Client: One tyrosine of the target stands out at this site, an aromatic side chain within reach of two strands and a loop of the starting binder. What are we working with?

Consultant: The target is an Ecp2 effector protein domain-containing protein from Sordariomycetes, and the binder is a 64-residue minibinder. Every structure and every ranking here is a prediction model's reading of the interface; nothing has been measured in a laboratory.

Target sequence: MYFAATIALFLGAASSALALPTPNVSTVAAAAAKVLVKVDLPAPNNWLTASRLYPSNVIAAYNAELAAYDAESWNAHILEKCQGFRDCTSTASYQGTNSGSTGGRYWFGEVYRGGPTTAADYERVPDASLGVTNSQMYTIKA

Starting binder sequence: MEKEQWALPGILKNGSRIIVLYNDEDPDNLIIIRLEKKALNLSKEQKEEIKEQAKKEVEELKKQ

Client: Where does everything sit?

Consultant: The tyrosine is target Tyr54. In the starting model, binder strand 1 runs past target Ala60, Ala61 and Asn63, strand 2 crosses Tyr54, and strand 3 lies along target Asn98, Ser99 and Phe108. The binder's helix rests near the target's N-terminal segment, around Thr6 and Leu9. The starting design is the first running best.

Client: I need a binder at least as good as the running best. Does the Ala7Lys + Leu35Gln candidate clear that bar?

Consultant: No, it is predicted to fall far short. Ala7, in strand 1, sat against target Ala60 and Ala61, and Leu35, in the loop after strand 3, covered Tyr54. The model can place neither replacement with confidence. A likely reason is that both mutations put polar groups where nonpolar side chains had been in contact. The starting design stays.

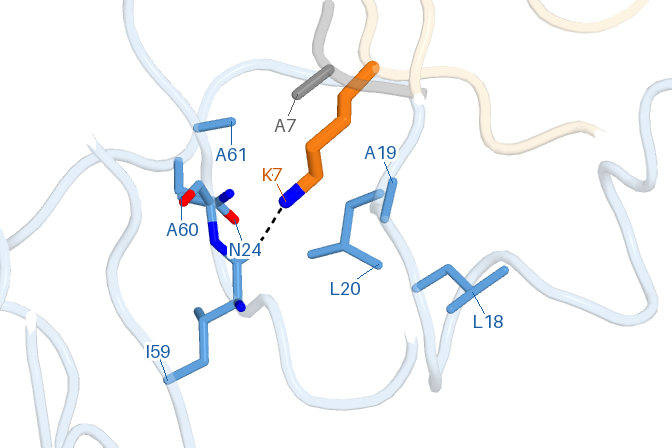
Ala7Lys, with the old side chain in gray, the new one in orange and target residues, including Ala60 and Ala61, in blue. In every panel, a dashed line is a polar contact in that particular model; the text follows the consensus of the predictions, so the two can differ.

Client: Does the Lys13Asp + Leu35Met candidate enhance binding of the binder to the target?

Consultant: No, predicted binding is essentially unaltered. Lys13, in the loop after strand 1, only grazed target Ile7; Asp13 now touches Ala5. Met35 keeps Leu35's contact with Tyr54 and adds Leu48, perhaps because it is also nonpolar. These extra contacts bring no predicted gain, so neither mutation is carried forward.

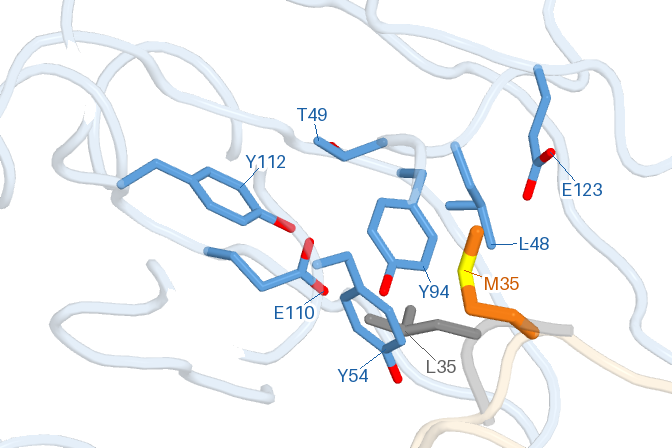
Leu35Met beside target Leu48, Thr49 and Tyr54.

Client: I'm planning to introduce Leu12Trp + Lys13Ser. What happens to binding?

Consultant: Binding is predicted to decrease. Leu12, at the end of strand 1, and Lys13 made only marginal contacts, with target Ile7 and Ala8. Trp12 and Ser13 make no steady ones, and the binder's pose shifts. Losing such light contacts hardly explains the drop, so the cause stays open. The starting design remains the running best.

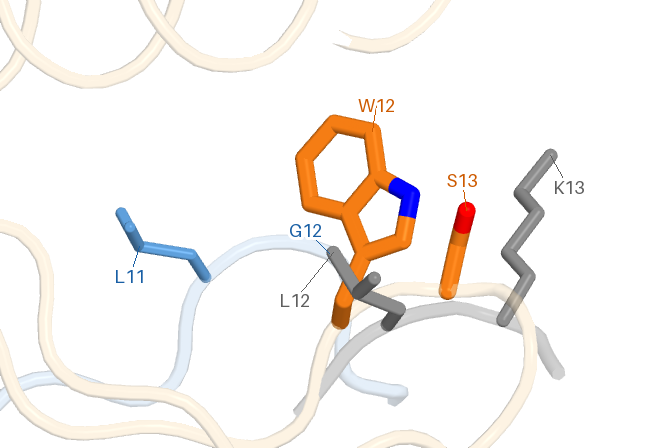
Leu12Trp and Lys13Ser near target Leu11 and Gly12, with the old binder laid onto the new pose.

Client: Does the Arg34Lys + Ala39Glu candidate at least equal the running best?

Consultant: No, the prediction puts it far below. Arg34, in strand 3, hydrogen-bonded to target Ser99 and lay against Leu130. Ala39, in the following loop, used its backbone to hydrogen-bond to Asp127. Neither new side chain gets a reliable position. Glu39 may be repelled by the like charge of Asp127, though the pair cannot show which mutation does the harm. Both are dropped.

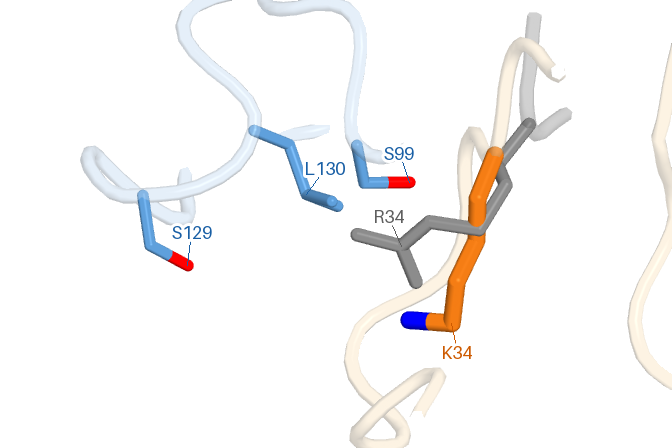
Arg34Lys beside target Ser99, Ser129 and Leu130.

Client: Does the Gln5Phe + Ala39Gly candidate enhance binding?

Consultant: No, it is predicted to reduce binding sharply. Gln5, in strand 1, hydrogen-bonded to target Asn63, and Ala39 had its backbone bond to Asp127. In the new model both positions are uncertain. Phenylalanine has no polar side-chain group to offer Asn63, which may be part of the problem, but Ala39Gly is an equal suspect. Gln5 and Ala39 stay.

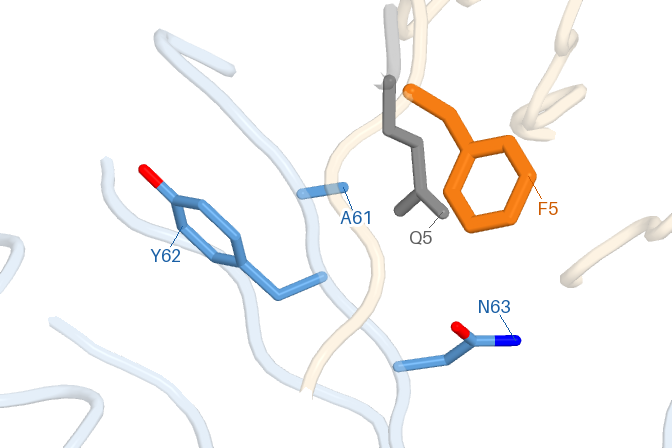
Gln5Phe beside target Ala61, Tyr62 and Asn63.

Client: Suppose I introduce Gln5Ser + Leu8Tyr instead. What happens to binding?

Consultant: Binding is predicted to decrease by a large margin. The Gln5 bond to Asn63 is again at stake, while Leu8, also in strand 1, only brushed target Phe10 and Ala14. The model is unsure of both replacements. Serine is polar but short, so it may not reach Asn63 as glutamine did. Leu8Tyr could also be responsible. The starting design holds its place.

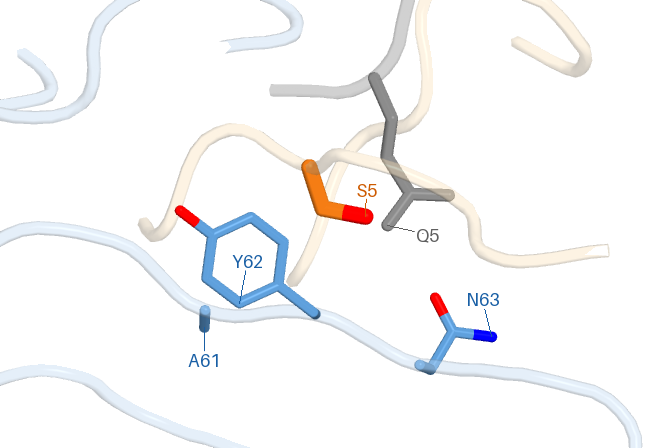
Gln5Ser beside target Ala61, Tyr62 and Asn63.

Client: Does the Ile11Trp + Glu36Leu candidate clear the bar?

Consultant: No, it is predicted to fall short. Ile11, in strand 1, touched target Phe10 and Pro55; Glu36, in the loop after strand 3, was only near Val125 and Leu130. Neither Trp11 nor Leu36 settles into a trustworthy position. Tryptophan's much greater bulk may not fit beside Phe10 and Pro55, but Glu36Leu is not ruled out. Neither mutation is kept.

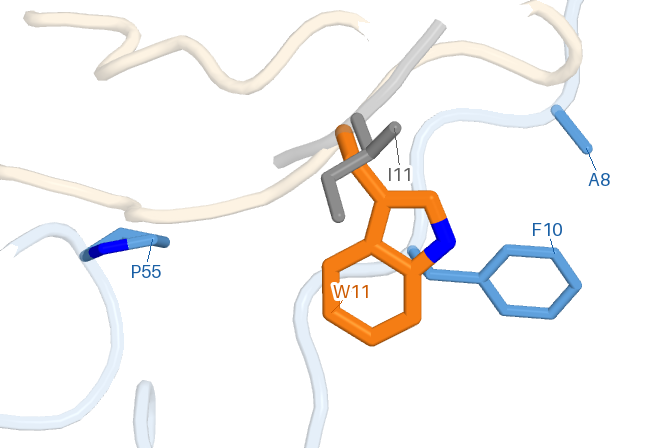
Ile11Trp beside target Ala8, Phe10 and Pro55.

Client: Does the Ile11Thr + Arg34Pro candidate enhance binding?

Consultant: Yes, it is predicted to enhance binding by a large margin. Thr11 gives up Phe10 and Pro55 and only grazes Ile7. Pro34 loses arginine's hydrogen bond to Ser99 but still touches Ser99 and Leu130, and adds Thr97. The pose shifts, with Lys37 now reaching Asp127. Proline's nonpolar surface may suit Leu130, yet the two mutations cannot be credited separately. Both are carried forward in the new running best.

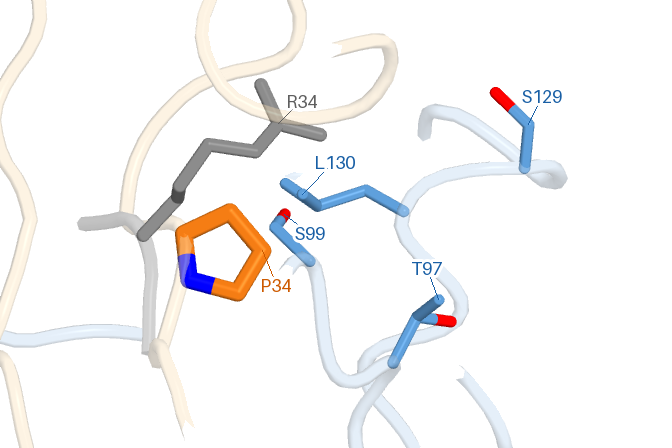
Arg34Pro beside target Thr97, Ser99, Ser129 and Leu130.

Client: On that background, I'm planning Ile32Leu + Ile33Lys. What happens to binding?

Consultant: Binding is predicted to decrease sharply. Both residues are in strand 3. Ile32 holds target Asn98 and Ser99 through backbone hydrogen bonds and touches Gly100, while Ile33 lies against Phe108. The model loses confidence in both. Lysine's charge is probably a poor match for Phe108's nonpolar ring, though Ile32Leu may contribute. The isoleucines stay.

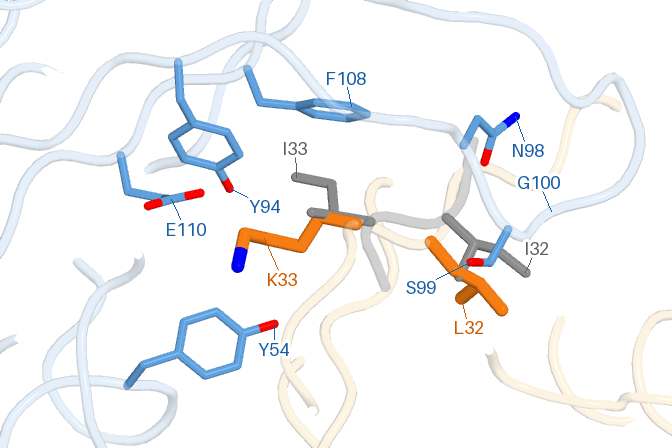
Ile32Leu and Ile33Lys among target residues including Asn98, Ser99 and Phe108.

Client: Is the Leu40Ala + Gln46Glu candidate at least as good as the running best?

Consultant: Yes, it is predicted to match it. Leu40, in the loop before the helix, touched target Thr97, Ser129 and Leu130; the smaller Ala40 keeps only Ser129. Position 46, in the helix, has no steady target contact before or after. The trimmed contacts carry no visible penalty, perhaps because they were minor. With no gain, the running best is unchanged.

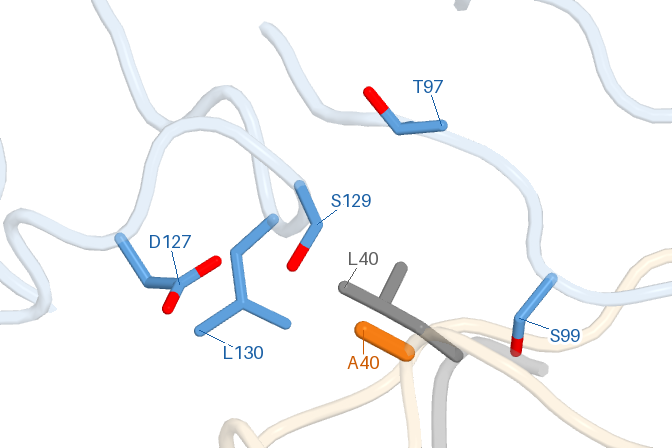
Leu40Ala beside target Thr97, Ser129 and Leu130.

Client: Does the Pro9Gln + Ile19Arg candidate enhance binding?

Consultant: Yes, it is predicted to enhance binding. Pro9, in strand 1, touched Tyr54, Pro55 and Val58; Gln9 keeps only Pro55. Ile19, in strand 2, lay against Tyr54 and Glu110. Arg19 stays on Tyr54, adds Leu48, and hydrogen-bonds to both the side chain and the backbone of Thr49. That new polar reach is a plausible source of the gain, but the pose also shifts and Pro9Gln came along. Both mutations join the running best.

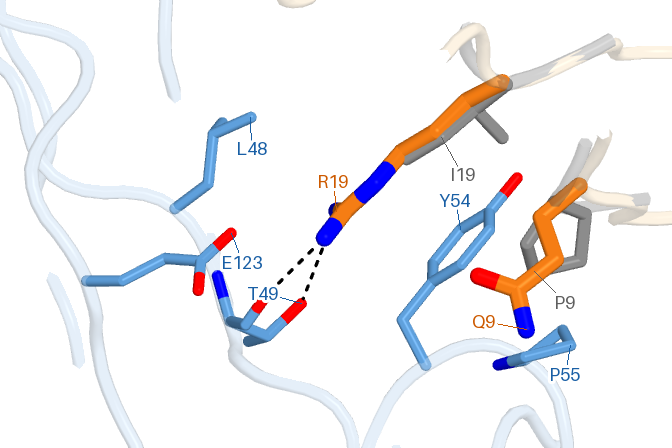
Pro9Gln and Ile19Arg near target Leu48, Thr49, Tyr54 and Pro55, with the old binder laid onto the new pose.

Client: Now I'd introduce Asn29Thr + Ile33Gln. What happens to binding?

Consultant: Binding is predicted to stay put. Position 29, in the loop before strand 3, only skims Ser101 and Thr102 either way. Gln33 keeps Ile33's contact with Phe108 and adds contact and a hydrogen bond with target Tyr94. Glutamine is polar but uncharged, which may be why it is tolerated here. The running best keeps Asn29 and Ile33.

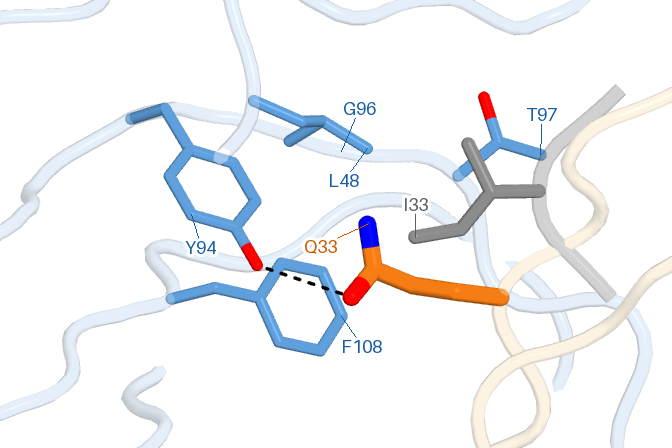
Ile33Gln beside target Tyr94, Thr97 and Phe108.

Client: Does the Lys3Val + Leu61Tyr candidate clear the bar?

Consultant: Yes, it is predicted to match the running best. Position 3, in strand 1, pairs with target Asn63 backbone to backbone, so that bond survives the change of side chain. Leu61, late in the helix, had no steady contact; Tyr61 lands on Ile7. The added contact brings no predicted advantage, and neither mutation is carried forward.

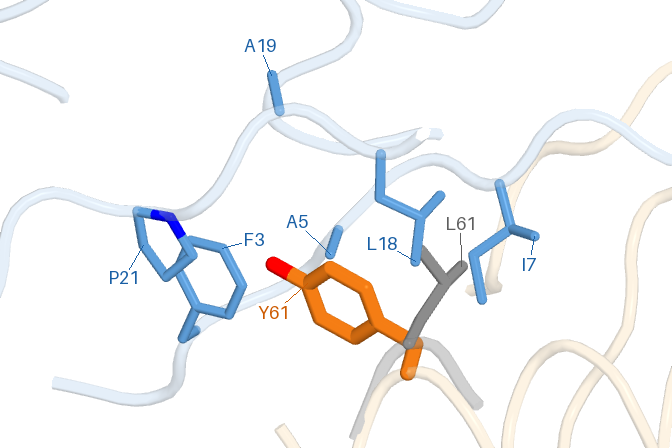
Leu61Tyr near target residues including Ala5 and Ile7, with the old binder laid onto the new pose.

Client: Does the Arg19Ser + Leu21Val candidate enhance binding?

Consultant: No, it is predicted to reduce binding. Ser19 keeps Tyr54 but loses Leu48 and both hydrogen bonds to Thr49, plausibly because it is too short. Val21, also in strand 2, trades Phe108 for Ala61. The pose shifts as well, costing Glu2 its salt bridge with target Lys81 and its bond to His77, so the blame is shared. Arg19 and Leu21 stay.

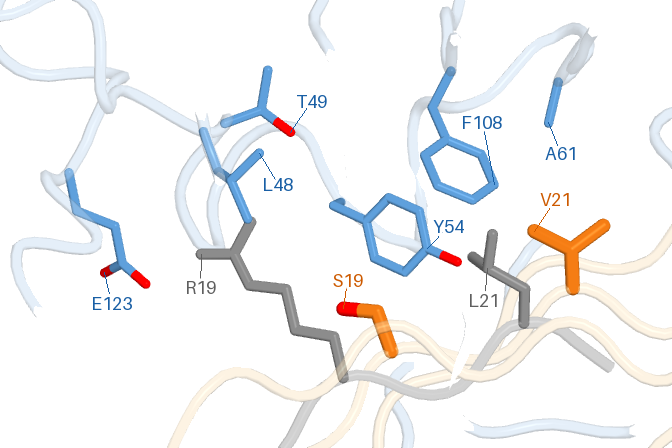
Arg19Ser and Leu21Val near target residues including Thr49, Tyr54 and Phe108.

Client: What happens to binding if I introduce Gln5Tyr + Glu57Arg?

Consultant: Binding is predicted to increase. Tyr5 keeps the backbone pairing with Ala61 and the hydrogen bond to Asn63, and adds contact with Tyr62 and Asn63. Arg57, in the helix, only skims Leu9, Phe10 and Leu11, where Glu57 had no steady contact. Tyrosine combines an aromatic ring with a polar hydroxyl, which may suit this spot, though Glu57Arg could contribute. Both enter the running best.

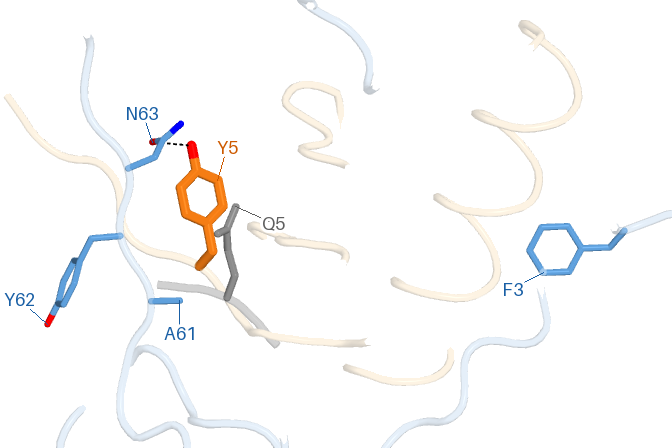
Gln5Tyr beside target Ala61, Tyr62 and Asn63.

Client: Does the Ile50Val + Arg57Met candidate clear that bar?

Consultant: Yes, it is predicted to match it. Val50, in the helix, loses Ile50's faint touch on Ile7, and Met57 swaps its light contacts for one with Phe3. Elsewhere the shifted pose gains and loses contacts, which may roughly cancel out. Ile50 and Arg57 remain.

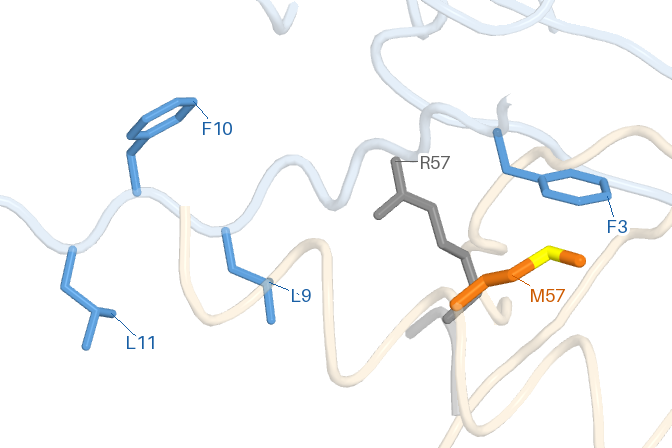
Arg57Met near target Phe3, Leu9, Phe10 and Leu11.

Client: So which design is the overall best?

Consultant: The one carrying Gln5Tyr, Pro9Gln, Ile11Thr, Ile19Arg, Arg34Pro and Glu57Arg. It is predicted to bind far better than the starting design, and its modelled interface is confident.

Final binder sequence: MEKEYWALQGTLKNGSRIRVLYNDEDPDNLIIIPLEKKALNLSKEQKEEIKEQAKKRVEELKKQ

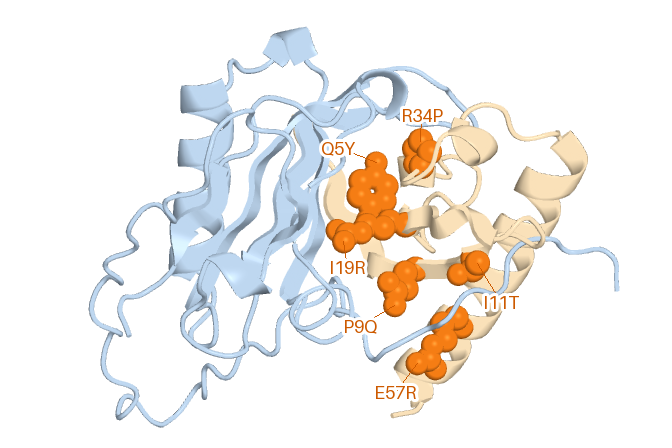
The whole final complex, with the target in pale blue, the binder in pale orange and the side chains that differ from the start as orange spheres.

Client: What does this target want from a binder?

Consultant: The predictions favor three strands doing most of the work. In strand 1, position 5 wants size and polarity together: tyrosine reaches Tyr62 and Asn63, while phenylalanine and serine sat in much weaker candidates. Position 7 favors a small nonpolar residue, and lysine there is a risk. In strand 2, position 19 favors a long side chain able to hydrogen-bond to Thr49 while covering Tyr54; arginine does both.

In strand 3, keep the backbone pairing of Ile32 with Ser99. Position 33 accepts isoleucine or glutamine against Phe108, but lysine looks unsafe. Proline at 34 suits the Ser99 and Leu130 patch, and threonine at 11 is favored over tryptophan, though each was tried only alongside another mutation. Near the edge, Glu2 pairs with Lys81, and an acid there makes sense.

Avoid adding acid near Asp127, and don't count contacts as gains in themselves: new ones at 35 and 61 brought no predicted benefit. Positions 40 and 57 look forgiving.